Designing a minibinder against a Streptomyces ArsR/SmtB regulator

The target is a Streptomyces transcription factor of the ArsR/SmtB family of metalloregulators.

Target sequence: MDAQQTRAAVAVLKALADPTRFTVLWELGRGERPVGELAELAGVQVAAVSQHLARLRSAGLVVSRREGTRIYYRAAGDHVRALLEDAFLVAGAVADSPGARRRPGPDA

The binder is a three-helix protein of 71 residues.

Starting design: NKLSREERKRYFELLLSLIQEFIKKFGGKPRSSNEFADAFTFAVDQVIDDDEVDAEFDQELYNQLSKIFLQ

Predicted structure:
């Protein structure tokens, strides 16, 4: 693995390092959507989703198609969806680790 | 850092120009907020290189530009 491949992989991970941007991409892995719908699903304003989509598209994680004046976005491929599913699996394993949990004592 | 007054004006004018270009290439003026949202997002995608630190400012621009195009 060369340095260019490492930088590209890190850029992908950096593009996902925002909870809203992760949510947007997750929804795009589940179906093609316009920006207005993504804003509703993510619970944020259109301008914020527009910025997230620009960054995801720049990272190669999202593609779009035009249909007249309408624009629909989707995840770039099944590998993107798989990446997000694995992130959830890893996060779940970390949350269940013994060091992450603490029970209060009876007299605490 | 936040954009200066002159940088904000230049960015507003650039977005306005790109939305007009989108309308010209792909059909008439947006007739609904959803159609405007698509045009705005297209314009943002064409200009954004940097961090999205100013999402609040972009929302201010969204509101101003929607008044221009959704009349």
């Amino acid at each position: 693995m060369d340095a260019q491949q490492t930088r590209a992989a890190v850029a992908v991970l950096k593009a996902l390092a925002d909870p809203t941007r992760f949510t947007v991409l997750w929804e795009l892995g589940r179906g093609e959507r316009p920006v207005g719908e993504l804003a509703e699903l993510a619970g944020v304003q259109v301008a914020a989703v527009s910025q997230h989509l620009a960054r995801l598209r720049s990272a190669g994680l999202v593609v779009s198609r035009r249909e007249g004046t309408r624009i629909y976005y989707r995840a770039a491929g099944d590998h993107v969806r798989a990446l997000l599913e694995d992130a959830f699996l890893v996060a779940g394993a970390v949350a269940d680790s013994p060091g992450a949990r603490r029970r209060p004592g009876p007299d605490a | 850092n936040k954009l200066s007054r002159e940088e904000r004006k230049r960015y507003f004018e650039l977005l306005l120009s790109l939305i007009q270009e989108f309308i010209k290439k792909f059909g008439g003026k947006p007739r609904s907020s959803n159609e405007f949202a698509d045009a705005f997002t297209f314009a943002v995608d064409q200009v954004i290189d940097d961090d999205e630190v100013d999402a609040e400012f972009d929302q201010e621009l969204y509101n101003q530009l929607s008044k221009i195009f959704l009349q």

The site has a helical part, which includes target V35, V46, A47, S50, Q51, A54, R55 and R57. Beside it, target residues S64 to Y73 form strands joined by a loop at G68 and T69. Binder helix 2 spans both parts, while helix 1 lies by the strands and helix 3 by the helical part.

Nothing here has been measured: all structures and effects on binding are a model's predictions. Each variant is made from the incumbent, the best design so far, and compared with it. Residues belong to the binder unless marked as the target's.

Q: What does I23F+F42E, in helices 1 and 2, do to the starting design?

A: The variant ranks better and becomes the incumbent. I23 has no steady partner, whereas the larger F23 reaches target T69, which E35 now touches too. E42 rests against target I71 as F42 did, and brings a negative charge to an arginine-rich site. Either edit could account for the gain.

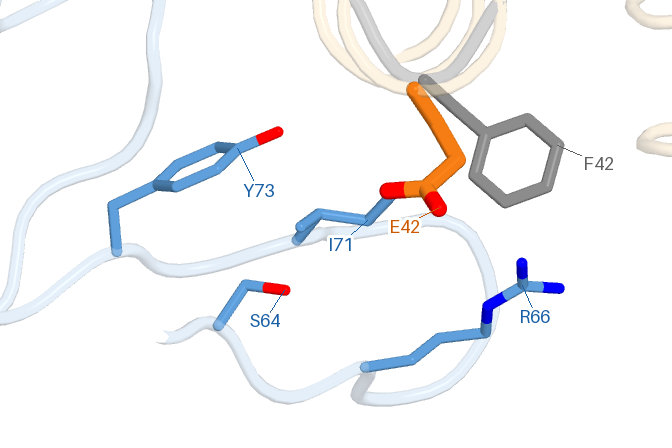
F42E, with the old side chain in gray, the new one in orange, and target S64, R66, I71 and Y73 in blue. In every panel, a dashed line is a polar contact in that particular model; the text goes by what most predictions agree on, which may be fewer bonds.

Q: How does E35Q+D45P, both in helix 2, fare?

A: It ranks far worse, and the model cannot place the binder reliably. In the incumbent, E35 hydrogen-bonds to target T69 and D45 forms a salt bridge with target R57. Proline removes that charge and tends to break helices, making it the likelier cause, though the pair does not isolate it.

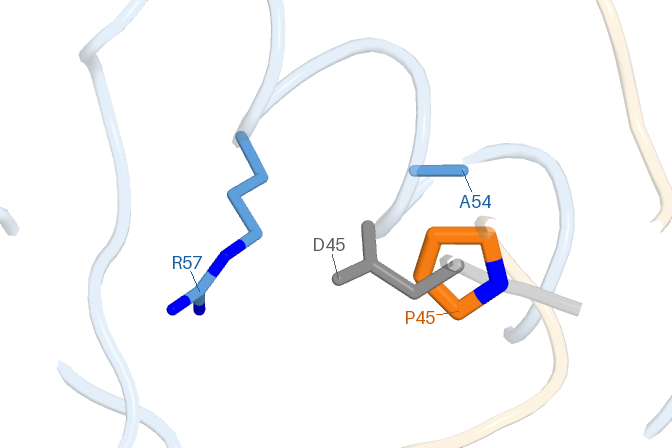
D45P, overlaid on the incumbent's pose, with target A54 and R57.

Q: What about F23S+Y62F, in helices 1 and 3?

A: By the model, this variant is far less likely to bind, and no dependable complex emerges. The incumbent sets F23 against target T69 and Y62 against target V46. One edit removes a ring and the other a hydroxyl, so both flanks of the interface may suffer.

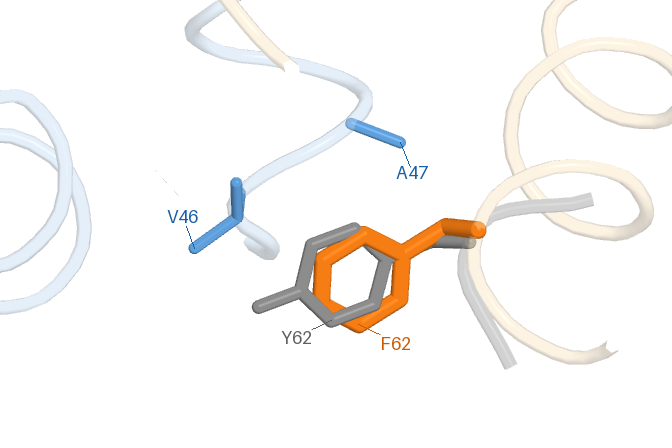
Y62F beside target V46 and A47.

Q: What is the effect of E35Q+T41L in helix 2?

A: The pair is predicted to be very harmful, leaving the binder's position uncertain. T41 normally fits against target V35, S50 and Y73 and hydrogen-bonds to that serine. Leucine is bulkier and has no hydroxyl, so it probably suits this spot poorly, although the edit beside target T69 could contribute.

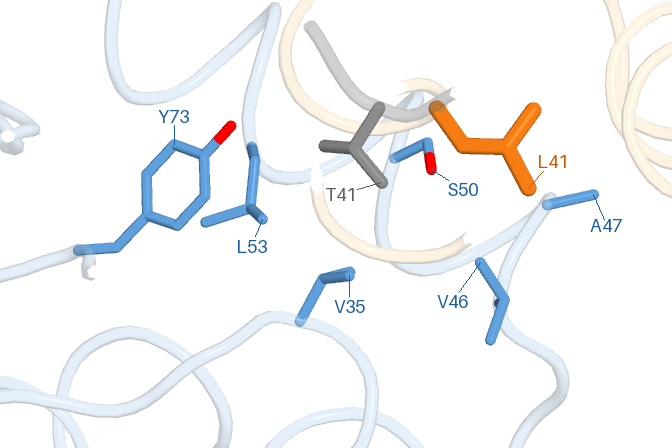
T41L, overlaid on the incumbent's pose, with target V35, S50, L53 and Y73.

Q: How does D38V, in helix 2, compare?

A: It ranks far lower. D38 makes a salt bridge with target R70 and a hydrogen bond to the backbone of target I71. Valine still touches that isoleucine but can make neither polar link. F22 also loses target I71 and F23 loses target T69, suggesting that the aspartate helps seat its neighbours.

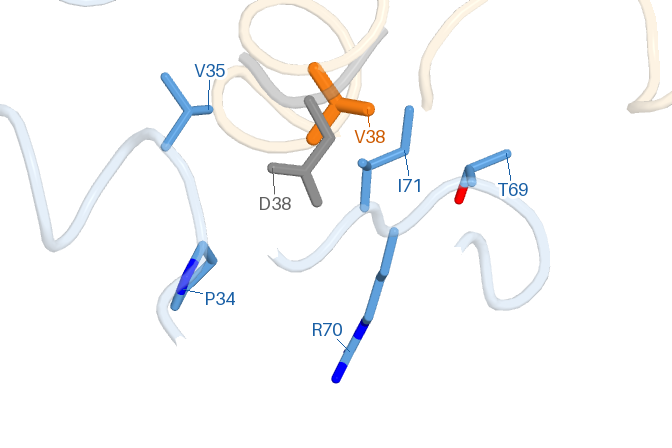
D38V among target P34, V35, T69, R70 and I71.

Q: What follows from R31E, in the loop before helix 2?

A: The edit is predicted to be strongly deleterious, with no trustworthy bound arrangement. R31 only grazes target T69, so its contacts do not explain the result. Reversing the charge might disturb the loop leading into an already acidic helix.

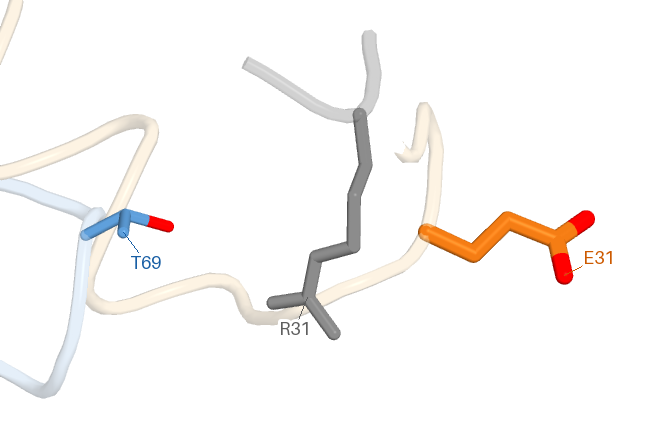
R31E, overlaid on the incumbent's pose, with target T69.

Q: And F26Y, in the loop just after helix 1?

A: This variant ranks higher and takes over as the incumbent. Both rings lie against target G68 and T69, so the contacts leave the gain unexplained. Tyrosine keeps the flat aromatic face, and its polar tip may suit the edge of the interface.

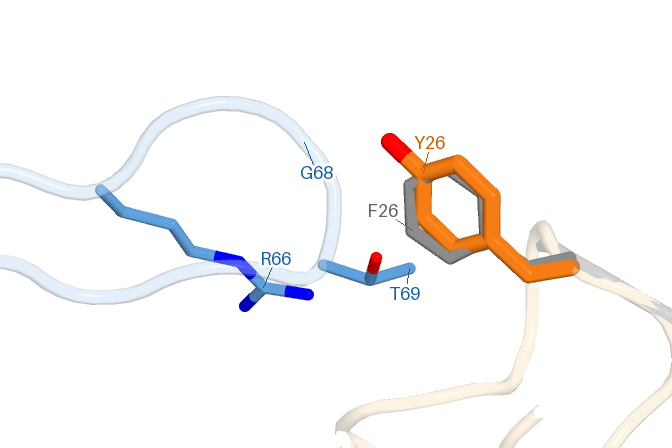
F26Y with target R66, G68 and T69.

Q: Where does D38E+F57I, in helices 2 and 3, rank?

A: It ranks far worse. E38 keeps the hydrogen bond to the backbone of target I71 but loses the salt bridge to target R70, perhaps because the longer side chain misplaces the charge. I57 keeps its backbone hydrogen bond to target Q51 without the packing F57 supplied, and Q59 loses a hydrogen bond to the backbone of target A47. The cost cannot be assigned to either edit alone.

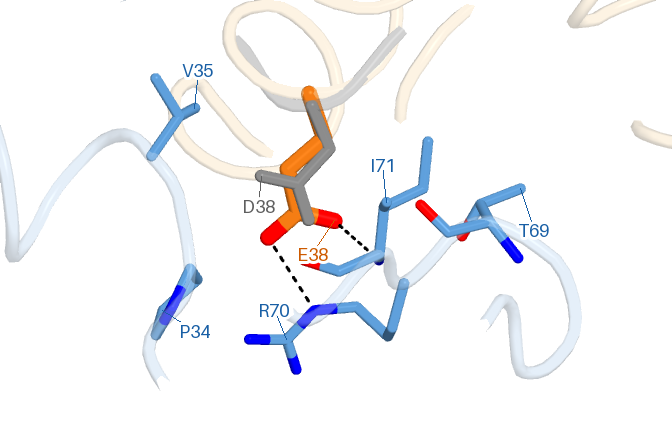
D38E near target V35, T69, R70 and I71.

Q: What does the loop edit Y26R do?

A: The model makes this variant less likely to bind. Arginine still meets target T69 but gives up target G68. Glycine leaves its backbone exposed, and a ring, whether phenylalanine or tyrosine, probably covers it better than a flexible, charged chain.

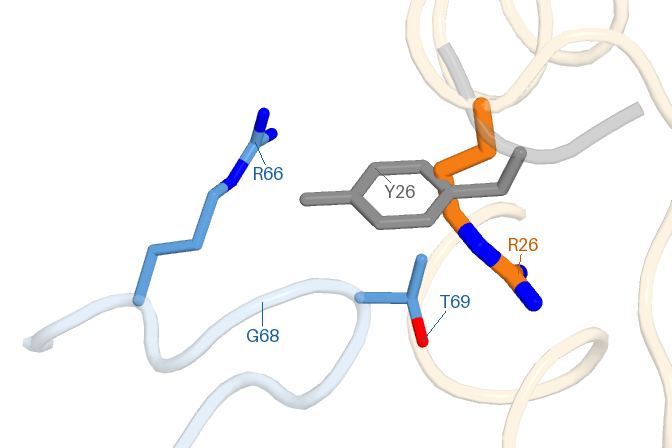
Y26R beside target R66, G68 and T69.

Q: How does D50S, in the loop between helices 2 and 3, fare?

A: It is predicted to be neutral, and the incumbent keeps D50. Neither side chain holds a steady contact with the target in this setting, which fits the lack of change.

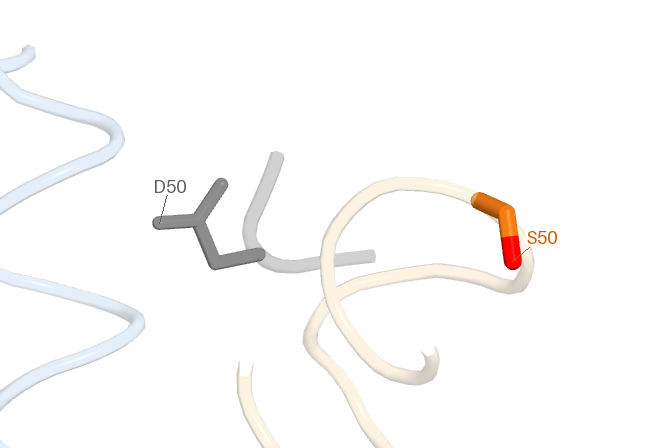
D50S, with the old binder overlaid on the new pose and no target residue near enough to draw.

Q: What happens with E35Y+A55H, in helices 2 and 3?

A: The variant ranks much lower, and its placement on the target is unresolved. Before the edits, E35 hydrogen-bonds to target T69 and A55 just brushes target Q51. Both give way to rings, so crowding at either position is plausible but unproven.

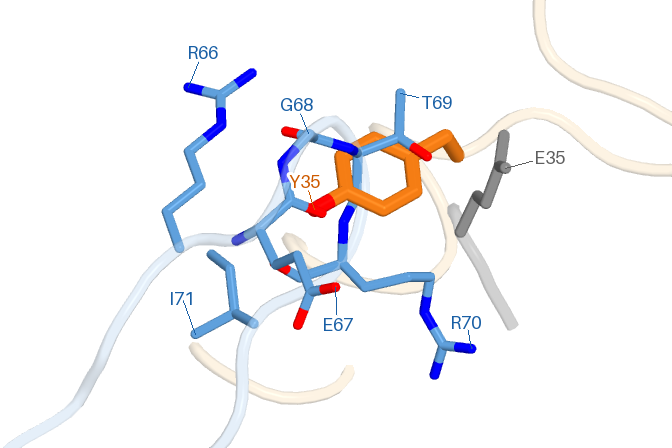
E35Y, overlaid on the incumbent's pose, with target R66 through I71.

Q: What about D38L in helix 2?

A: Binding is far less likely, by the model, which finds no convincing complex. Leucine resembles aspartate in shape, but its side chain can neither pair with target R70 nor hydrogen-bond to the backbone of target I71. Together with the valine and glutamate variants, this points to a need for a short acidic side chain.

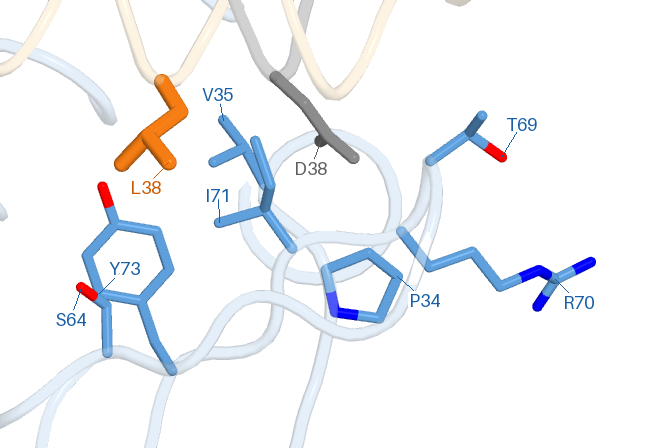
D38L among target P34, V35, R70, I71 and Y73.

Q: What does Y62F, in helix 3, do alone?

A: It is predicted to be harmful. The ring still leans on target V46, but the backbone of F57 loses its hydrogen bond to target Q51, so the hydroxyl may help position helix 3. The drop is smaller than for F23S+Y62F, suggesting that F23S adds a cost of its own, although the incumbents differ.

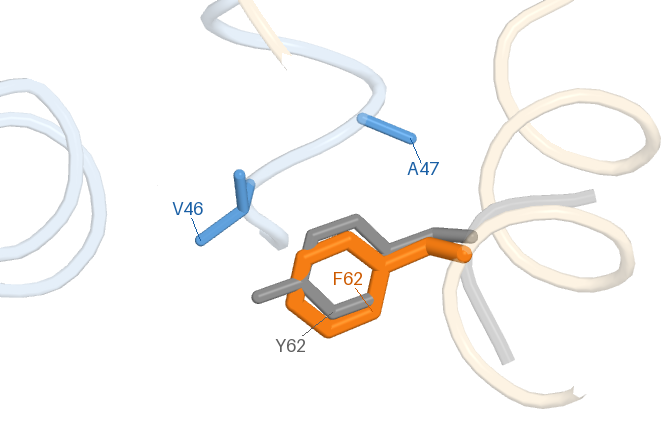
Y62F with target V46 and A47.

Q: How does D58V, in helix 3, compare?

A: It is predicted to be beneficial, and the variant becomes the incumbent. D58 hardly reaches target A47, whereas valine nestles against target A47 and Q51. A small nonpolar group probably suits the alanine's methyl better than a charge does. Nearby contacts shift too: D50 gains a salt bridge with target R55, I48 leaves target Q51 and A54, and F57 loses its backbone hydrogen bond to target Q51.

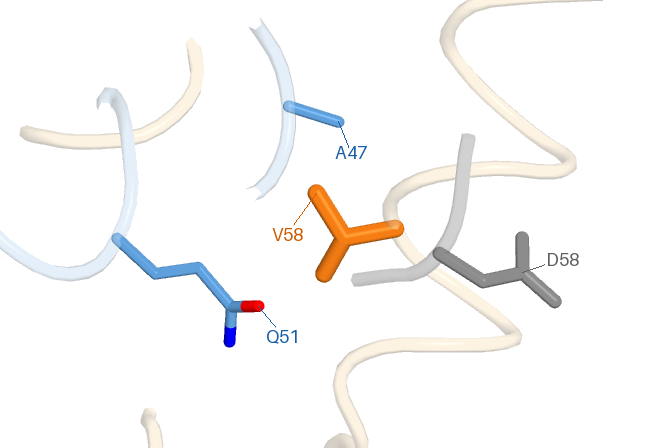
D58V beside target A47 and Q51.

Q: What is the effect of N34Q, near the start of helix 2?

A: The variant ranks about the same and is not carried forward. Asparagine skims target G36 and R70, and glutamine skims only the arginine. Such light contact probably makes the length of the amide side chain unimportant.

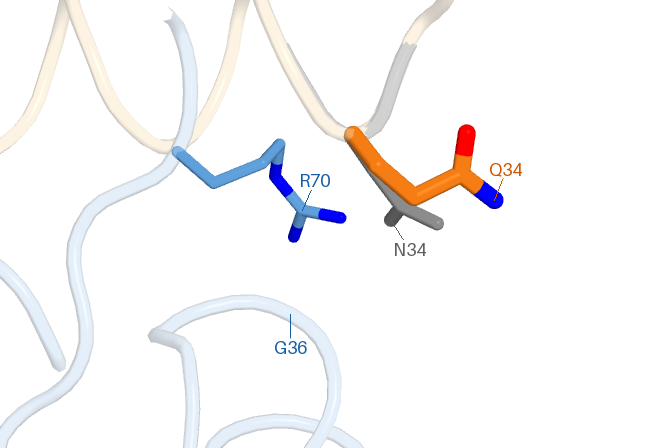
N34Q with target G36 and R70.

Q: And E35Q+A55Q, in helices 2 and 3?

A: The pair is predicted to be harmless but brings no gain, so the incumbent stays. Q35 preserves the packing and hydrogen bond with target T69, and Q55 picks up target A48. Position 35 apparently needs no charge, which points to D45P and T41L as the main liabilities in the earlier E35Q pairs.

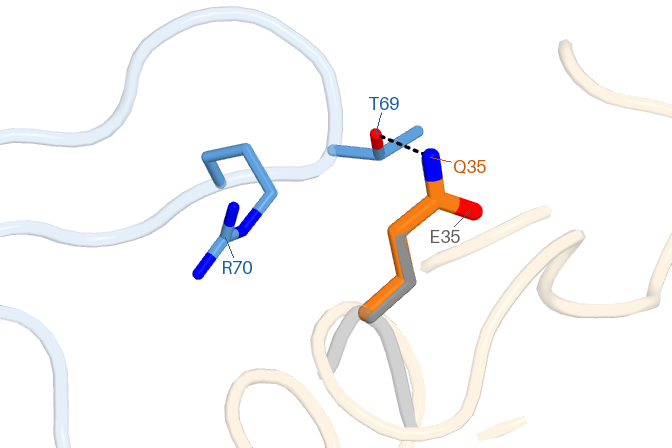
E35Q near target T69 and R70.

Q: What does F22Y do in helix 1?

A: It ranks about level with the incumbent, which keeps F22. Either ring contacts target R66, T69 and I71, and the residue's backbone hydrogen-bonds to that arginine. Tyrosine adds a hydrogen bond to the backbone of target T69, which may merely replace one to water.

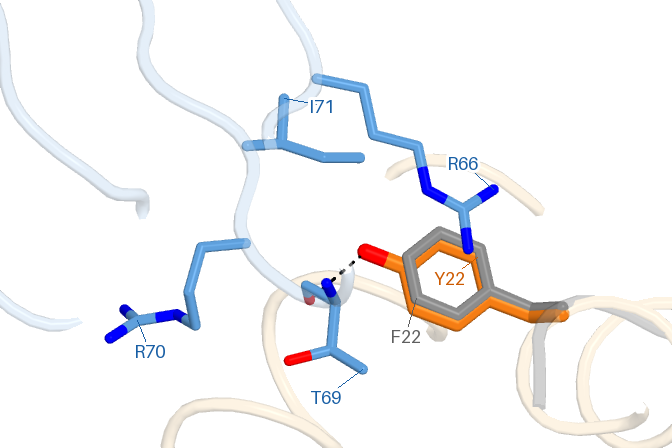
F22Y among target R66, T69, R70 and I71.

The best design overall carries I23F+F26Y+F42E+D58V. It ranks far better than the start, and its interface is predicted with confidence.

Final design: NKLSREERKRYFELLLSLIQEFFKKYGGKPRSSNEFADAFTEAVDQVIDDDEVDAEFVQELYNQLSKIFLQ

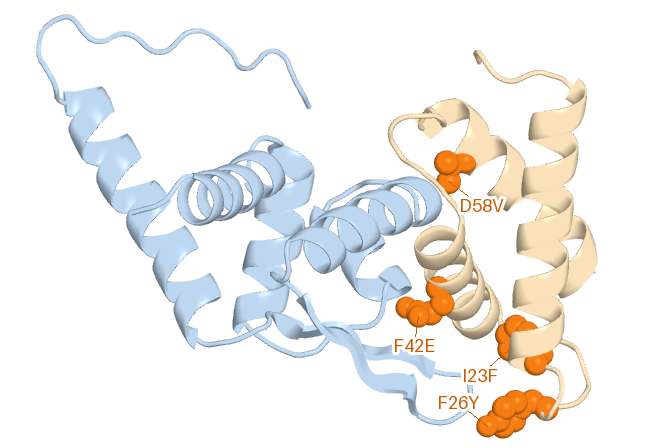
The whole final complex, with the target in pale blue, the binder in pale orange and the side chains that differ from the start as orange spheres.

The predictions favor an acidic helix 2 facing the target's arginines. The clearest requirement is aspartate at 38, joining target R70 and the backbone of target I71. In the final model, E42 and D45 both pair with target R57, E42 also hydrogen-bonds to target Y73, and loop residue D50 pairs with target R55. Among these charges, the small, polar T41 hydrogen-bonds to target S50, with F40 and V44 packed around it.

On the flanks, the model prefers aromatic rings at 22, 23 and 26 against the target's strands and loop, with tyrosine the best tried at 26. Either glutamate or glutamine at 35 can hydrogen-bond to target T69. Valine at 58 and tyrosine at 62 suit the patch at target V46 and A47. The predictions argue against replacing D38, reversing the charge of R31, or removing the ring at 26 or the hydroxyl at 62. On the weaker evidence of paired edits, they also discourage serine at 23, leucine at 41, proline at 45, and rings at 35 and 55 together.